The chemical problem on this PilZ domain-containing protein is a mixed surface. The site spans strands, loops and part of a helix, with nonpolar side chains lying among charged groups and exposed backbone. Any binder has to displace water from this patchwork and offer something in return.

Target sequence: MEEKRKDRRMSLSAKLLIKNMNDDSVKAQEVEIEVLDVSKTGVGFICDTPLSIGAVYEAHLTIWNDETIHAFLKVVRIEQTKEERYMCGTIFMGLPEVNAKRIEIYEMINRINEK

Starting minibinder, 77 residues: MEELRRFLRRFFTEREVEEALRILMEGIRRGELFEAFTIVVPRLYAKVSQYSEDPLEETFEESREMLRIVLELEREQ

Here is the predicted structure of the unmutated complex.
Amino acid sequence: MEEKRKDRRMSLSAKLLIKNMNDDSVKAQEVEIEVLDVSKTGVGFICDTPLSIGAVYEAHLTIWNDETIHAFLKVVRIEQTKEERYMCGTIFMGLPEVNAKRIEIYEMINRINEK
Amino acid sequence: MEELRRFLRRFFTEREVEEALRILMEGIRRGELFEAFTIVVPRLYAKVSQYSEDPLEETFEESREMLRIVLELEREQ
Repeated sequence: MEEKRKDRRMSLSAKLLIKNMNDDSVKAQEVEIEVLDVSKTGVGFICDTPLSIGAVYEAHLTIWNDETIHAFLKVVRIEQTKEERYMCGTIFMGLPEVNAKRIEIYEMINRINEK
Repeated sequence: MEELRRFLRRFFTEREVEEALRILMEGIRRGELFEAFTIVVPRLYAKVSQYSEDPLEETFEESREMLRIVLELEREQ
């Protein structure tokens, strides 16, 4: 089986605004994504929508059910695992240090709670 | 480029604008916008924090506008 870190990072609620910041020909819409992992440098997730490598998307990440972090994600990796299922790797574009620390603390606490 | 300079002038002194512009344009030229934003966005946040009631949200909104401008310039190269 593909070794997913789902048990460590699946508790994050996240929504992705599907708007290619490089090209506005795609209609903006907000969809939920299934977060696989999050760190201060980026987000790995699964989505049903084919994104574009190199494109930048707006993301709204909700941690602890009440704290929303707004961020931009650059897609650096996409793997289609089956029909309408894409595993995406992304990096943050210009994430303020305060938000990076919030994510790092969330990740650490989430790992502790899932042991 | 003139749009990017106008944007930066909203927050920075003229010396700071020229430095930020140089960093962003080098990032465009080298395909390294992630690295450029890692330098410039914290500086933007520091300026916004001096007056804003919600500096993280305002920095995000202004970073969105900056990103739009920079990506258009990158596409033109």

None of these binders has been made or tested, so all structures and binding effects are predictions. Each mutant is built on, and compared with, the best design so far, which I'll call the working design. Substitutions are always in the binder.

Start with L56E. Binder L56, on helix 4, rests against target P96, V98 and N99. Once L56E is made, the predicted interaction with the target is severely undermined. The mutant has no reliable bound structure, so its contacts are unknown, but pushing a carboxylate against proline and valine probably costs hydration with little in return. L56 stays.

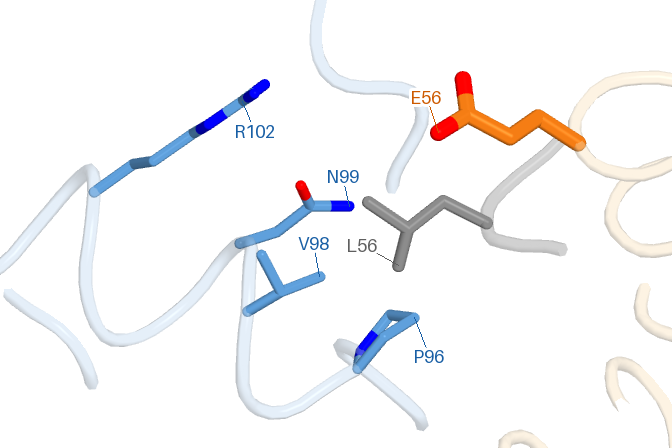
Binder substitution L56E, with the old side chain in gray, the new one in orange, and target P96, V98, N99 and R102 in blue. The close-ups each come from a single predicted structure, whose polar contacts are dashed; a bond that most other predictions lack is treated as absent in the text.

L56I replaces that same leucine, beside target P96, V98 and N99, with its isomer. Introducing it is expected to lower binding sharply. Again the complex cannot be modelled with confidence. Isoleucine is just as greasy but branches closer to the backbone, which suggests that shape matters here as well as hydrophobicity.

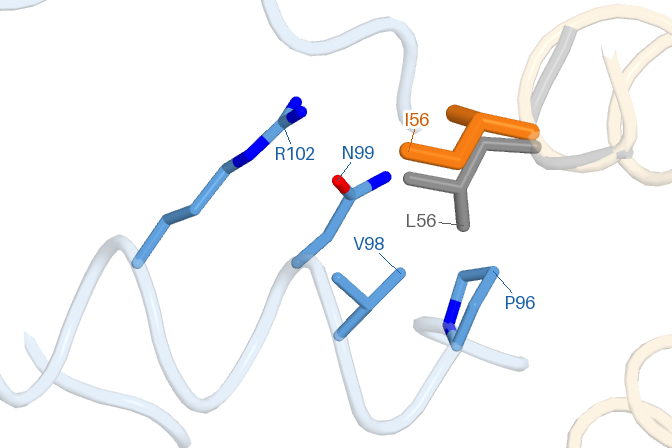
L56I beside target P96, V98, N99 and R102.

L56Q puts a neutral amide where leucine meets the target's P96, V98 and N99. Swap it in and the design ends up a much weaker binder in the prediction. There is no trustworthy placement to inspect. Since glutamine is uncharged, charge alone is unlikely to account for the sensitivity of this position.

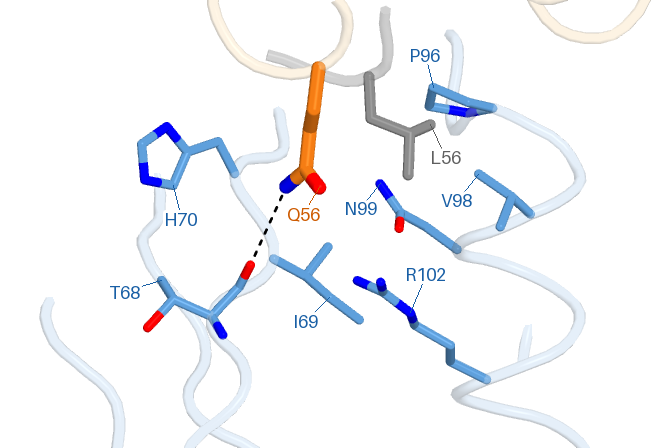
L56Q with nearby target residues, including H70, P96, V98 and N99.

The next mutant combines F60H and R64Y. Binder F60 lies across target E58, H70, A71 and F72, while binder R64 forms a salt bridge with target E58 and leans on F72. In predicted binding, the advantage goes to the working design. The mutant's binding mode is uncertain. A smaller, more polar ring at 60 or the missing positive charge at 64 could be responsible, and this pair cannot separate them.

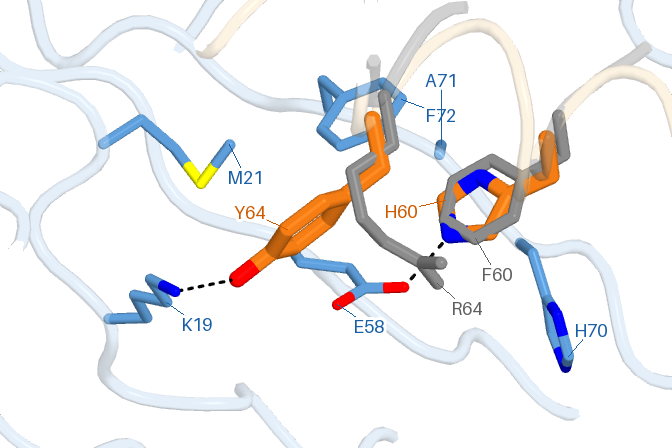
F60H and R64Y with target residues including E58, H70, A71 and F72.

L56P returns to the leucine that touches target P96, V98 and N99. With proline there, the binder is predicted to hold the target less firmly, though the drop is smaller than for glutamate, isoleucine or glutamine. No dependable complex emerges to explain that difference. Proline presumably lacks the reach to reproduce leucine's packing.

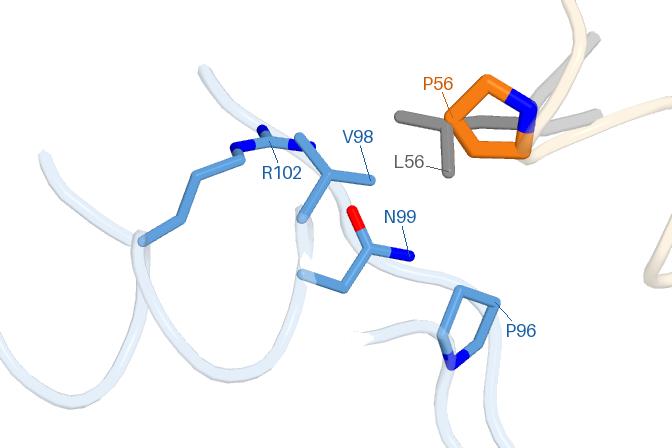
L56P next to target P96, V98, N99 and R102.

R75F changes an arginine near the binder's C terminus that hydrogen bonds to the backbone of target N22. Once it is made, the modelled interaction is weakened. The new side chain cannot be located reliably against the target, but phenylalanine has no hydrogen bond donor in its side chain, so losing that bond is a reasonable guess at the cause.

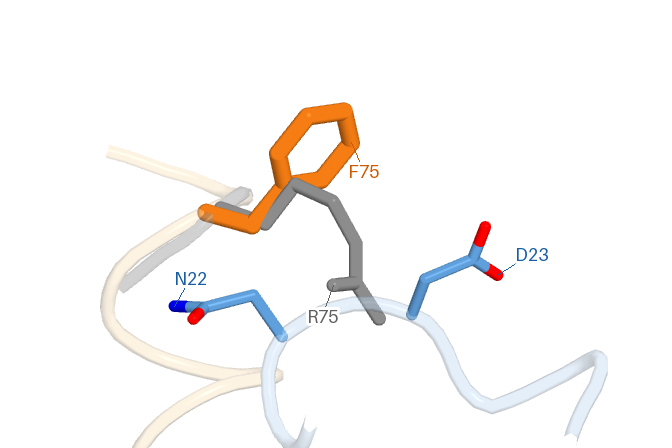
R75F near target N22 and D23.

E14D and M25Q come together on binder helix 2, where neither original residue keeps a contact with the target. Introducing them should leave binding about intact, according to the prediction. The replacements also stay clear of the target, probably explaining the indifference. Neither is kept, and the working design is still the starting sequence.

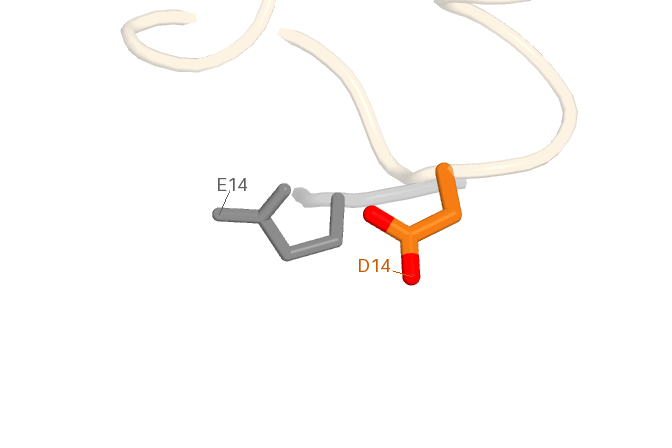
E14D, with no target residue close enough to be drawn.

L56D puts a short acidic side chain in place of the leucine against target P96, V98 and N99. Swap it in and you get a far weaker predicted binder, with no convincing bound arrangement. Aspartate branches at the same carbon as leucine, so a similar outline apparently does not suffice without the nonpolar character.

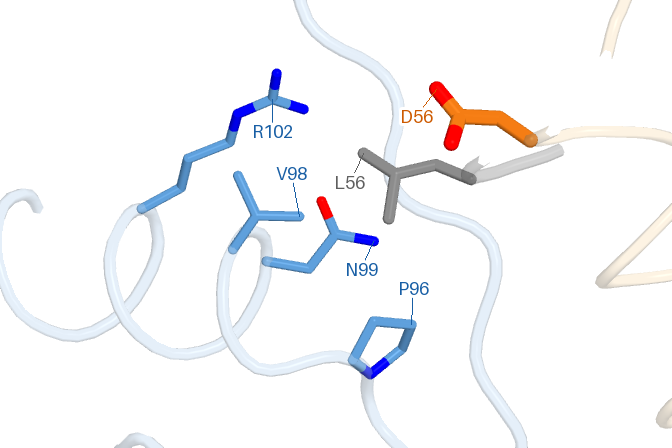
L56D alongside target P96, V98, N99 and R102.

M25R gives a positive charge to a binder position that has no lasting target contact. Against the working design, computed binding is roughly a tie. R25 does not engage the target either. Elsewhere, binder R64 picks up a contact with target M21, to no evident benefit, and the binder keeps M25.

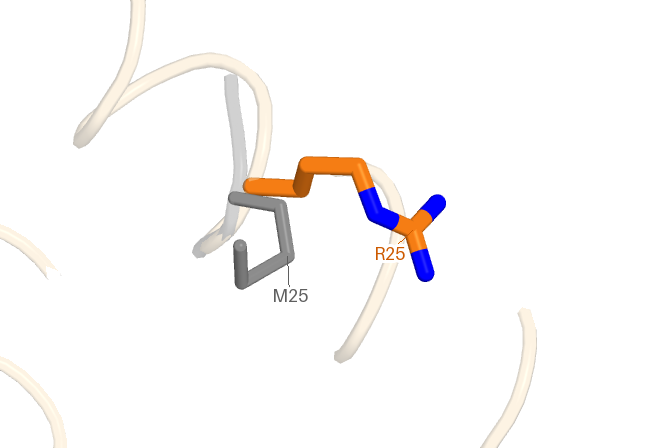
M25R, with no target residue near enough to show.

E57M replaces a binder glutamate that hydrogen bonds to target H70. With it, the binder is predicted to hold the target more firmly. M57 now lies against the histidine, and a flexible nonpolar chain on that ring may be worth more here than a hydrogen bond that competes with water. E57M enters the working design.

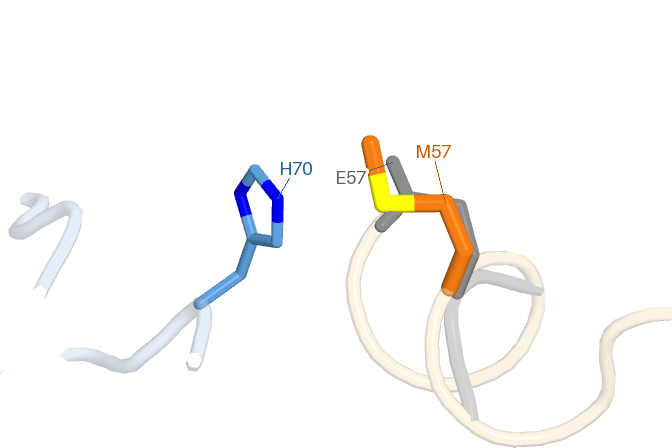
E57M beside target H70.

P42Q changes a proline in binder helix 3 that makes no consistent contact with the target. Once it is made, the predicted interaction is greatly strengthened. Q42 rests against target E97 and hydrogen bonds to its backbone. Binder T38 also gains packing and a backbone hydrogen bond at target G94, while binder L67 loses touch with target V56. The amide probably helps directly, and removing proline may let the helix sit better against the target loop. P42Q is carried forward along with E57M.

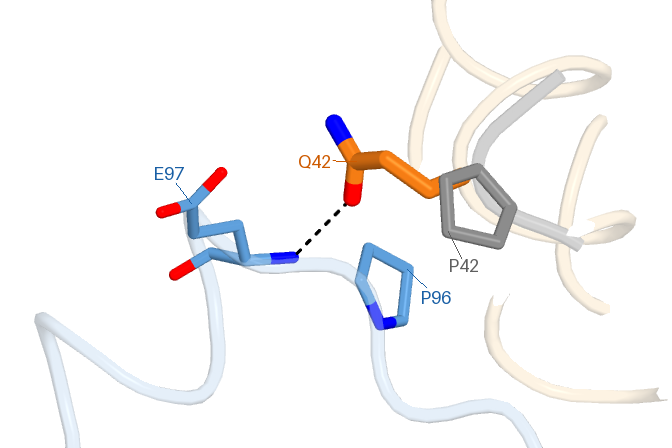
P42Q with target P96 and E97.

V41L enlarges the neighbouring binder valine, which sits on target G94. Introducing it is predicted to lower binding by a wide margin. L41 still touches G94 and also reaches target P96, so the contacts alone do not explain the loss. Glycine allows a very close approach, and the longer side chain may prop the helix away from the loop. V41 stays.

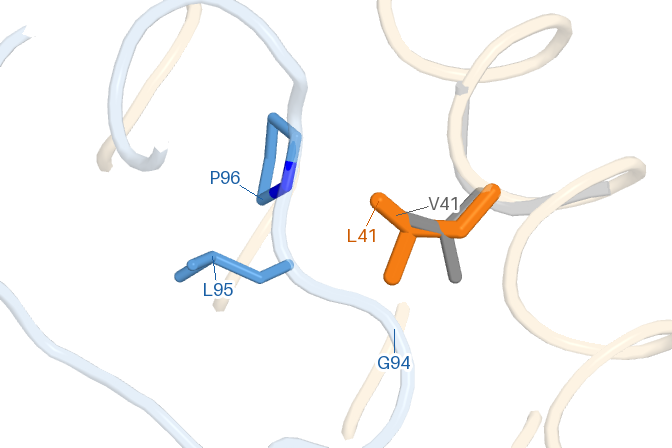
V41L against target G94, L95 and P96.

M57E restores glutamate where methionine lies on target H70, this time with Q42 present. Swap it in and the mutant is expected to bind much like the working design. The hydrogen bond to H70 returns. Methionine's earlier advantage therefore seems to depend on the background, perhaps mattering less once helix 3 is better anchored. The working design retains M57.

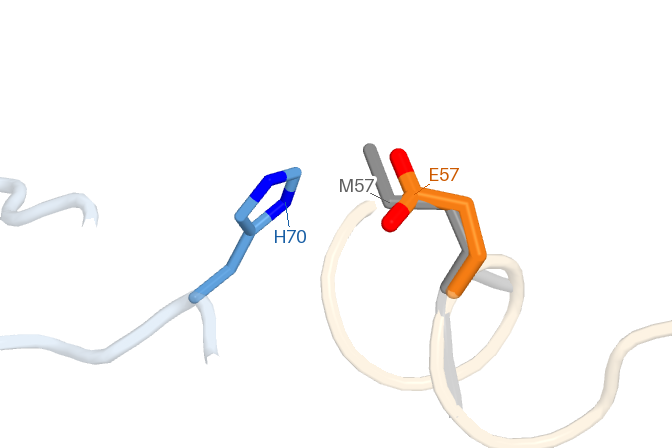
M57E next to target H70.

S63I replaces a binder serine that only grazes target F72. Compared with the working design for predicted binding, it comes out about even. I63 packs against target F72 and P96, binder V41 and Q42 both reach P96, and Q42 gains a hydrogen bond to the backbone of target L95. Meanwhile binder T38 loses its packing and hydrogen bond at target G94. The gains and losses plausibly cancel, and S63 is kept.

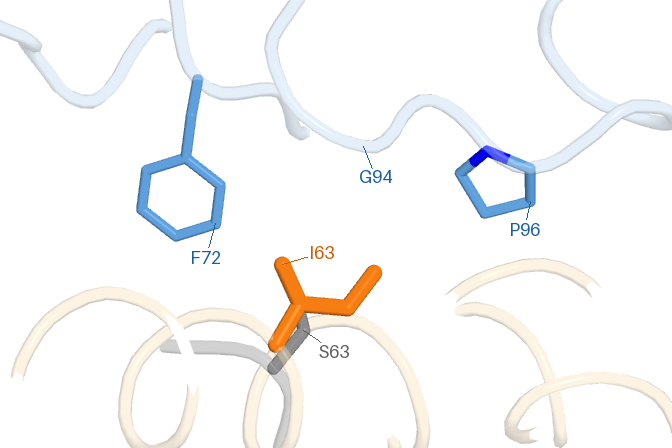
S63I among target F72, G94 and P96.

R64H alters the arginine that pairs with target E58 and leans on target F72. With histidine, the binder holds the target less firmly in the model. H64 keeps the F72 contact but loses the salt bridge, probably because it is shorter and mostly neutral. That reading also fits the double mutant containing R64Y, although it says nothing about F60H itself. R64 remains.

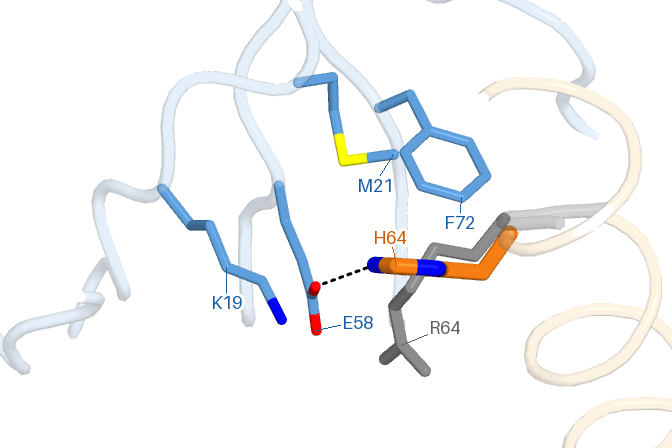
R64H with target K19, M21, E58 and F72.

F34P and E72K are made together. Binder F34, early in helix 3, touches target I91 and M93, whereas binder E72 has no stable partner on the target. Once both are made, the computed interaction is strengthened. P34 contacts the same target residues, binder L33 gains packing on M93, and K72 stays off the interface. Proline is often tolerated near the start of a helix, and the charge reversal could act at a distance, but neither substitution can be credited alone. Both are kept.

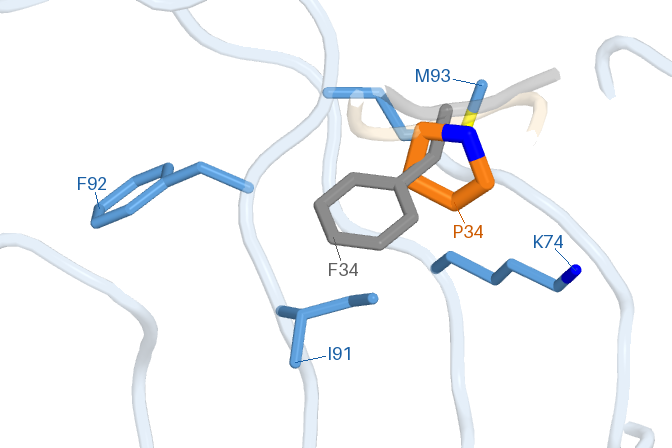
F34P near target K74, I91, F92 and M93.

The best design overall carries F34P, P42Q, E57M and E72K. It has a confidently modelled interface and is predicted to bind far better than the starting design.

Final sequence: MEELRRFLRRFFTEREVEEALRILMEGIRRGELPEAFTIVVQRLYAKVSQYSEDPLMETFEESREMLRIVLKLEREQ

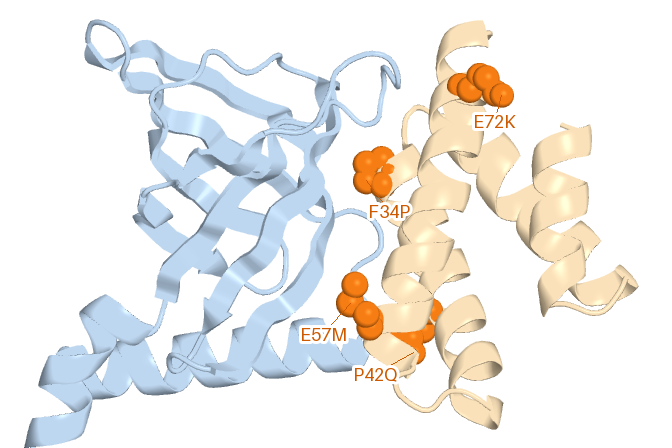
The whole final complex, with the target in pale blue, the binder in pale orange, and side chains that differ from the start as orange spheres.

For this target, the predictions favor a binder whose helix 3 follows the stretch from target I91 to V98 closely. That means valine rather than leucine at binder 41, over target G94, and glutamine at 42 to reach the backbone of target E97, with binder T38 bonding to the G94 backbone. Binder L33, P34 and F37 cover target M93, and Y45 meets target V98, though their individual contributions are not isolated.

On helix 4, the clearest predicted preference is for leucine at binder 56, against target P96, V98 and N99. Arginine is favored at 64 for its salt bridge with target E58, and over phenylalanine at 75, although that backbone hydrogen bond is not seen in the final model. Binder F60, L67 and L71 supply nonpolar packing across the target's strands and its M21 loop, and position 57 accepts methionine or glutamate once Q42 is present. The predictions argue against acidic, amide, beta-branched or proline replacements at 56, extra bulk at 41, and giving up the long, positively charged side chain at 64.